Q: The target is the heterocyst frequency control protein PatD from Cyanobacteriota.

Target: MLSNDRQQRYRELREQLEELRHQGEGDSLEIATLKTGVDRAQQFLQSQVLPVSISGLNSAEESRTQSYHTELHKQLRLLATDVLFLGSARQASTRQQRQAQIRDRLTTLLRYCDILLEEDSRPAE

Starting minibinder: MHPLVRFVRREFRKDADRIRRRFEAARDDFDPDEGRRALRKALREAEADEEFVLRIVRRRIREAEQ

Structure prediction before any mutation:
């Protein structure tokens, strides 16, 4: 199963997530900027990634891809919640903990994008 | 119930539970009314996410049965 279109959409999602990771690493973190970027990534996932599952030829590959898509969807929703909690944190130690949670979740999200990209580019055996 | 539908519903239930636990753990960071509204909104958004994914999955199941 091959999809250059699906691969391009994973790369675009990955680029958005990488930008969010960079935004989350600075001491001058802008919460409104993070919120906007997360909203954009959620909209992109829903409109451009999840609906484009095209192939029906290999059920196991489709099930595995659906599992990764579901996990991306869940983690991105949790990321949106992380950003909300960061904006509500009143203590410096809590803010630092929430920033670390955001960084860890973005790392997880990027890993799933990399897995999807690797599986789409793997030659059939 | 189809196993893939069961899987999706289970995963989103886990997600909703995690969201609730995170709001409970952060209770002191919110005014109580703001916290309740934010939790309700987050749960509604997660439910909408689940409905969207289930629509796609159910369509795929119907197509495979043809």
């Amino acid at each position: 199963m091959l999809s250059n279109d699906r691969q391009q959409r994973y790369r675009e999602l990955r680029e958005q997530l990488e930008e969010l990771r960079h935004q989350g690493e600075g001491d001058s973190l802008e919460i409104a900027t993070l919120k906007t970027g997360v909203d954009r990534a959620q909209q992109f996932l829903q409109s451009q990634v999840l609906p484009v599952s095209i192939s029906g030829l290999n059920s196991a590959e489709e099930s595995r891809t659906q599992s990764y898509h579901t996990e991306l969807h869940k983690q991105l929703r949790l990321l949106a919640t992380d950003v909300l909690f960061l904006g509500s944190a009143r203590q410096a130690s809590t803010r630092q903990q929430r920033q670390a949670q955001i960084r860890d979740r973005l790392t997880t999200l990027l890993r799933y994008c990399d897995i999807l990209l690797e599986e789409d580019s793997r030659p059939a055996e | 119930m189809h196993p893939l539908v069961r899987f999706v519903r289970r995963e989103f239930r886990k997600d909703a539970d995690r969201i609730r636990r995170r709001f409970e753990a952060a209770r002191d960071d919110f005014d109580p009314d703001e916290g309740r509204r934010a939790l309700r909104k987050a749960l509604r958004e997660a439910e909408a996410d689940e409905e969207f994914v289930l629509r796609i999955v159910r369509r795929r199941i119907r197509e495979a049965e043809q």

A: All structures and binding effects here are computed, and none has been tested experimentally.

Q: Evaluate the effect of Ala26Trp+Arg60Phe on the binder's affinity.

A: Predicted affinity decreases sharply. Ala26 in helix 1 only grazes target Arg98, as Arg60 in helix 2 does target Ile54. With both aromatics, no reliable complex emerges. Either may be too bulky, and the starting design remains the reference.

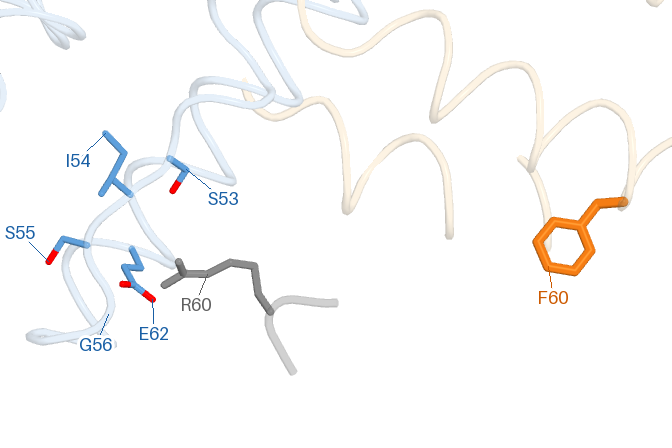
Arg60Phe is overlaid on the earlier pose near target Ser53, Ile54 and Glu62, with the old side chain gray, the new orange and target residues blue. In every panel, a dashed line is a polar contact in that particular model; only those that persist from model to model count as bonds in the text.

Q: Does Phe30Met strengthen, weaken or preserve binding?

A: Weakens it, by this estimate. Phe30 in the binder's loop rests against target Phe85 and Ser88, while methionine leaves the binder's placement uncertain. A flat ring probably suits this patch better than a flexible chain.

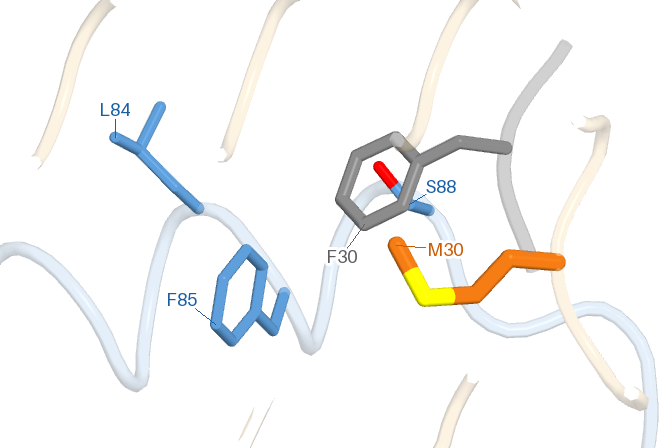
Phe30Met is shown beside target Leu84, Phe85 and Ser88.

Q: Say whether Arg22Met raises binding.

A: It doesn't; predicted binding is flat, so the reference stands. This helix 1 arginine pairs with target Asp82 but sits near the similarly charged Arg105. Methionine lies against target Thr81, Asp82 and Phe85, perhaps trading the salt bridge for packing and less repulsion.

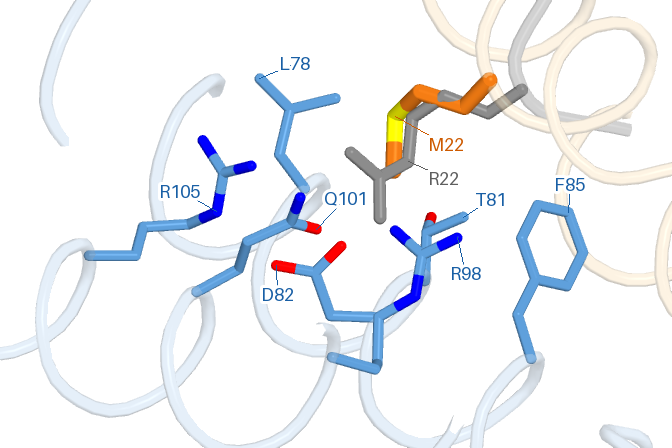
Arg22Met is shown with target Thr81, Asp82, Phe85 and Arg105.

Q: Does Arg22Met+Arg60His make the binder stick better?

A: Yes, it improves predicted binding and becomes the reference. Met22 meets target Thr81 and Phe85, and His60 settles against target Ile54, which arginine only brushed. Since Arg22Met alone is neutral, the compact histidine ring probably makes the difference.

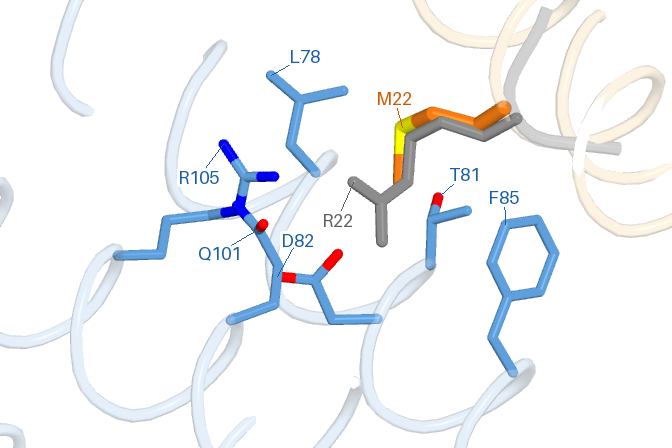
Arg22Met appears among target Thr81, Asp82 and Phe85.

Q: Does Phe23Tyr make this a better binder?

A: Yes, in the prediction, and it is kept. This helix 1 ring touches target Phe85 either way, while neighboring Ile19 and Met22 gain contacts with target Thr81 and Asp82, respectively. The hydroxyl has no evident partner, so the benefit may be indirect.

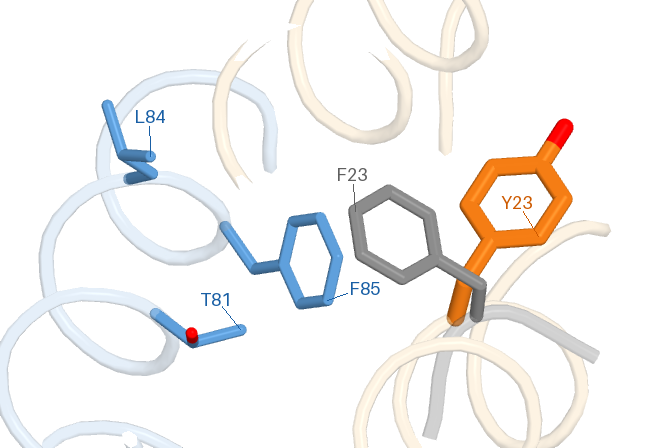
Phe23Tyr is shown with target Thr81, Leu84 and Phe85.

Q: With Met22Ala, would the binder hold on more firmly?

A: No, far less firmly, as modeled. Methionine spans target Thr81, Asp82 and Phe85, whereas the alanine design finds no dependable placement. A methyl group is probably too short to cover that surface.

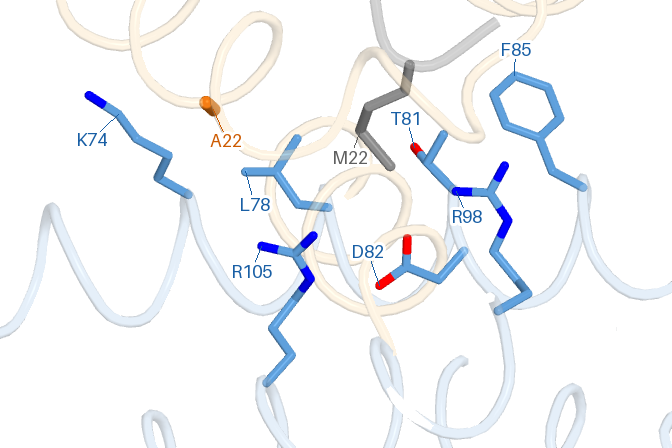
Met22Ala is overlaid on the earlier pose near target Thr81, Asp82 and Phe85.

Q: How does Asp15Glu+Asp49Gln affect affinity?

A: Computed affinity decreases greatly. In helix 2, Gln49 replaces a salt bridge to target Arg77 with a hydrogen bond and leaves target His73. Glu15 reaches that arginine from helix 1, while binder Glu45 loses its bridge to it. Disturbing this charge network may be costly, though neither change is isolated.

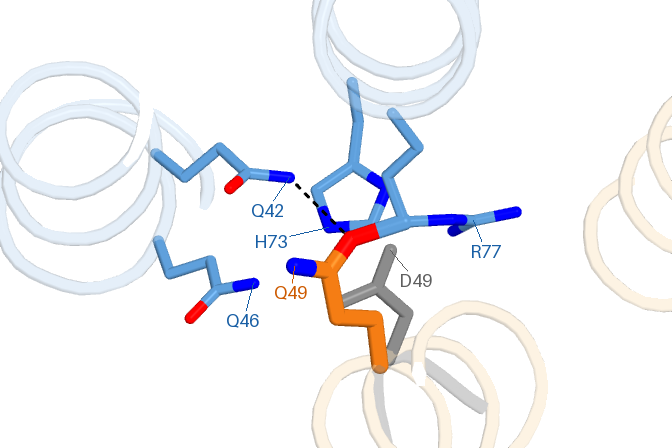
Asp49Gln is shown with target Gln42, Gln46, His73 and Arg77.

Q: What is your best estimate for Glu45Tyr+Asp49Glu?

A: It weakens binding greatly, by this estimate. Both original helix 2 acids pair with target Arg77, and the new design has no trustworthy bound structure. Removing one charge and extending the other may spoil that arrangement.

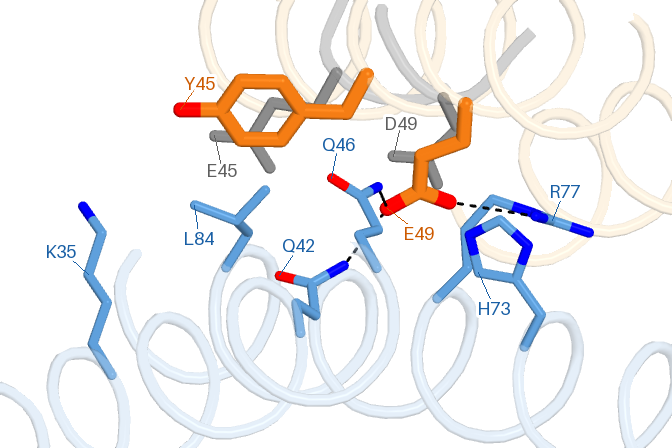
Glu45Tyr+Asp49Glu is shown with target Gln46, His73 and Arg77.

Q: Say whether Ile19Leu raises binding.

A: It doesn't; it lowers predicted binding steeply. Ile19 in helix 1 sits against target Arg77 and Thr81, and with leucine the complex becomes uncertain. The two are equal in size, suggesting that branching matters here.

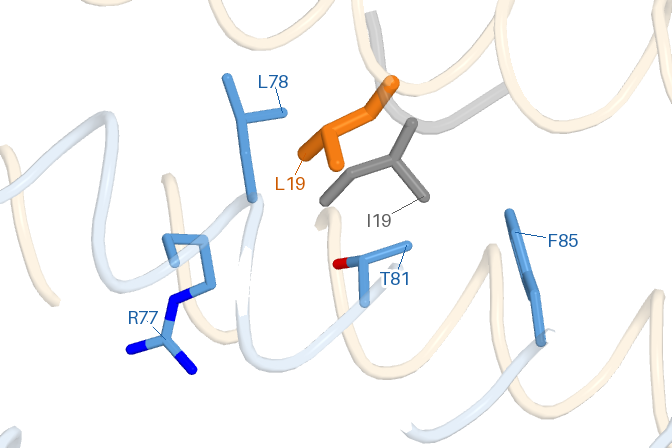
Ile19Leu is shown with target Arg77, Leu78 and Thr81.

Q: Does Ala38Leu help the binder stick?

A: Yes, it improves modeled binding and joins the reference. Alanine in helix 2 touches target Phe85; leucine reaches target Leu84 too, plausibly burying more of this hydrophobic patch.

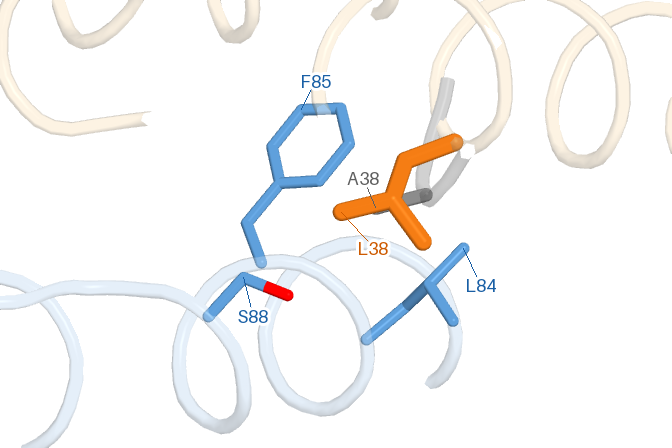
Ala38Leu is shown with target Leu84, Phe85 and Ser88.

Q: Does Ala46Phe+Phe52Asn make a better binder?

A: No, a much worse one is predicted. In helix 2, Phe46 touches target Arg77 as alanine did, while Asn52 loses the ring's packing against target Gln46 and Leu50. That loss is a plausible cause, but Phe46 could contribute.

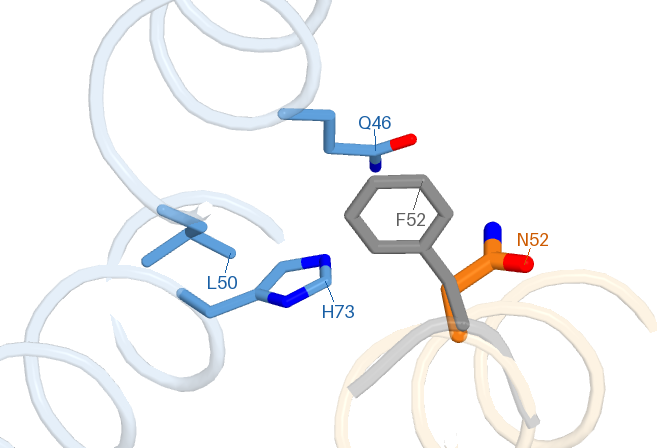
Phe52Asn is shown with target Gln46, Leu50 and His73.

Q: Would Glu45Ser give a firmer hold?

A: No, the expected hold is far weaker. Glutamate lies along target Arg77 and forms a salt bridge with it. Serine hardly reaches it and seems too short for the job.

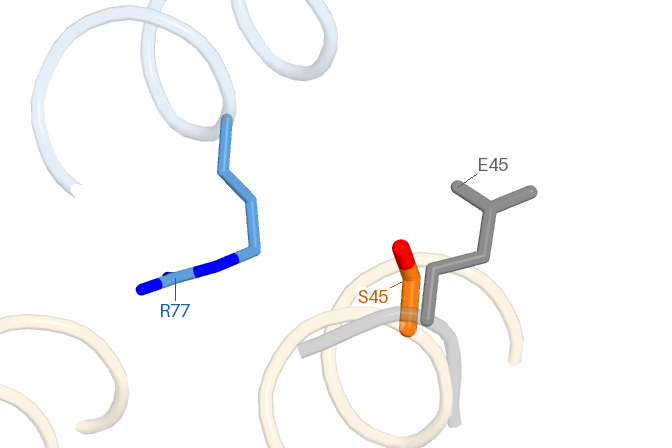
Glu45Ser is shown beside target Arg77.

Q: Evaluate the effect of Asp29Ser on affinity.

A: Predicted affinity decreases. At the end of helix 1, Asp29 nestles against the target's Ala89 to Gln91 loop and hydrogen-bonds to its backbone. Serine retains only a bond to target Thr94, probably loosening this anchor.

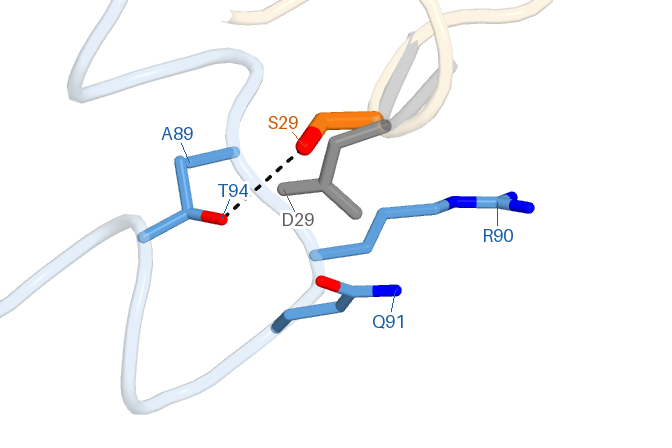
Asp29Ser is shown with target Ala89, Arg90, Gln91 and Thr94.

Q: Does Phe7Arg+Arg18Glu+Ala26Thr strengthen, weaken or preserve binding?

A: Strengthens it, by this estimate, and all three helix 1 changes carry forward. Glu18 still touches target Leu78 but removes a positive charge near target Arg105. Thr26 adds packing with target Thr94 and a hydrogen bond to target Arg98. Arg7 largely gives up the ring's contacts with target Ser67 and Thr70. No single change can take the credit.

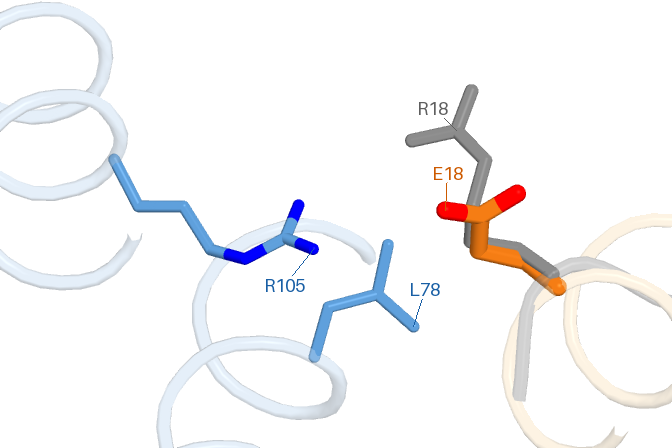
Arg18Glu is shown with target Leu78 and Arg105.

Q: Say whether Asp31Glu raises binding.

A: It doesn't; computed binding is flat, and Asp31 stays. Either acid in this loop position only skims target Arg90, so extra length seems to add little.

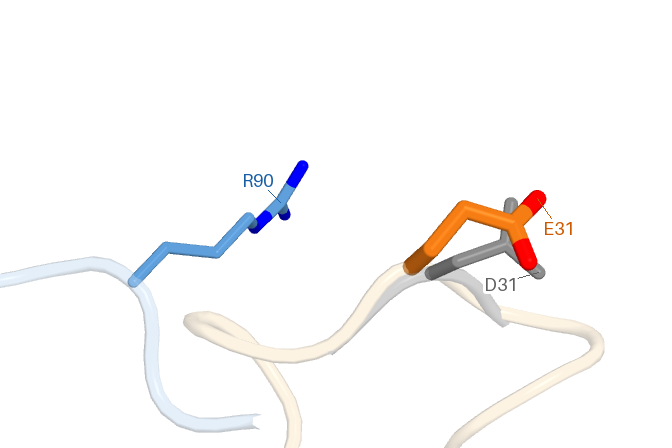
Asp31Glu is shown beside target Arg90.

Q: Does Asp15Ala make the binder stick better?

A: Yes, predicted binding improves, making this the reference. Alanine still touches target Lys74 but gives up the salt bridge, while binder Arg7 gains a hydrogen bond to target Ser67. These contacts don't clearly explain the gain; alanine's preference for helices may help.

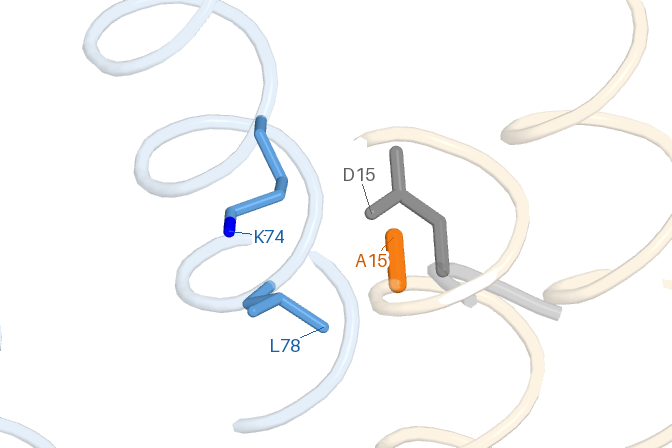
Asp15Ala is shown with target Lys74 and Leu78.

Q: Is the binder better with Met22Glu+Leu38Ala?

A: No, it's about the same in the prediction, so neither is kept. Glu22 loses packing with target Thr81 and Asp82 but keeps Phe85 and pairs with target Arg98. Ala38 still touches target Leu84 and Phe85. New charge pairing may offset reduced hydrophobic bulk.

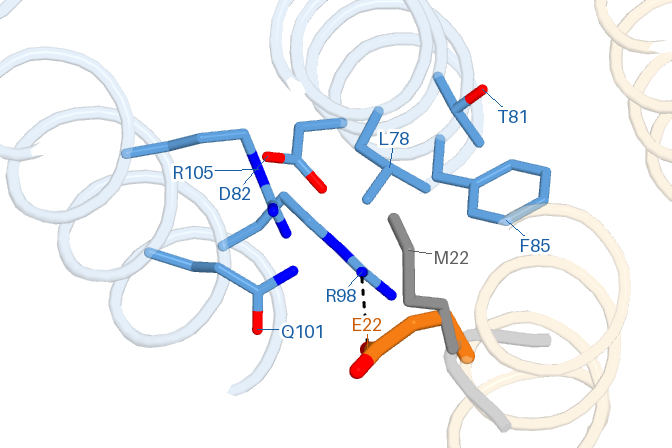
Met22Glu is shown with target Thr81, Asp82, Phe85 and Arg98.

Q: With Glu45Gln, would the binder hold on more firmly?

A: No, about as firmly as before, as modeled, and Glu45 stays. Glutamine still lies along target Arg77, with a hydrogen bond replacing the salt bridge. Set beside serine, this suggests that reach and polar contact matter more than charge.

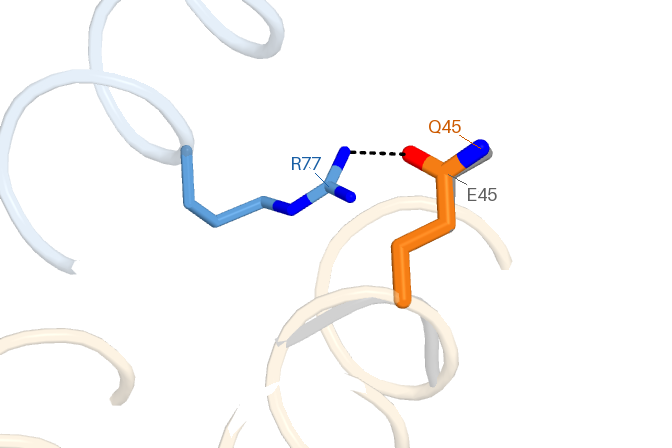
Glu45Gln is shown beside target Arg77.

Q: How does Leu4Asn affect affinity?

A: No discernible effect is predicted, so Leu4 stays. Early in helix 1, packing against target Ser63 gives way to a hydrogen bond with target Gln66, apparently an even exchange.

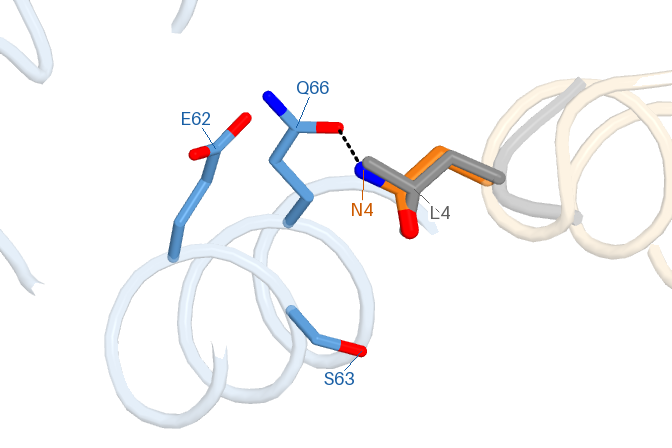
Leu4Asn is shown with target Glu62, Ser63 and Gln66.

Q: Which design comes out best?

A: The one with Phe7Arg+Asp15Ala+Arg18Glu+Arg22Met+Phe23Tyr+Ala26Thr+Ala38Leu+Arg60His, which is predicted to bind far better than the start.

Its sequence: MHPLVRRVRREFRKAADEIRRMYEATRDDFDPDEGRRLLRKALREAEADEEFVLRIVRRHIREAEQ

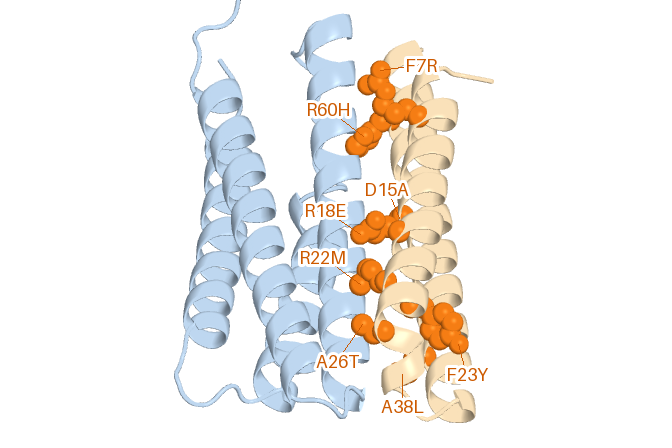
The whole final complex shows the target in pale blue and the binder in pale orange, with changed side chains as orange spheres.

Q: What does this target want from a binder?

A: The predictions favor hydrophobic cover over target Thr81, Leu84 and Phe85. On the binder, that means isoleucine at 19, a long side chain at 22, tyrosine at 23, phenylalanine at 30 and leucine at 38. Around target Arg77, they favor binder Asp49 and either glutamate or glutamine at 45. Binder Asp29 holds the target's loop backbone, while Phe52 covers target Leu50 and histidine suits position 60. Alanine is preferred to aspartate at 15, so not every salt bridge appears worth keeping.

They disfavor shortening binder residues 22, 29 or 45 to alanine or serine, moving the branch at 19, and swapping the ring at 30 for methionine. Aromatics at 26 and 60, asparagine at 52 and replacements for Asp49 also look risky, though that evidence comes only from paired changes.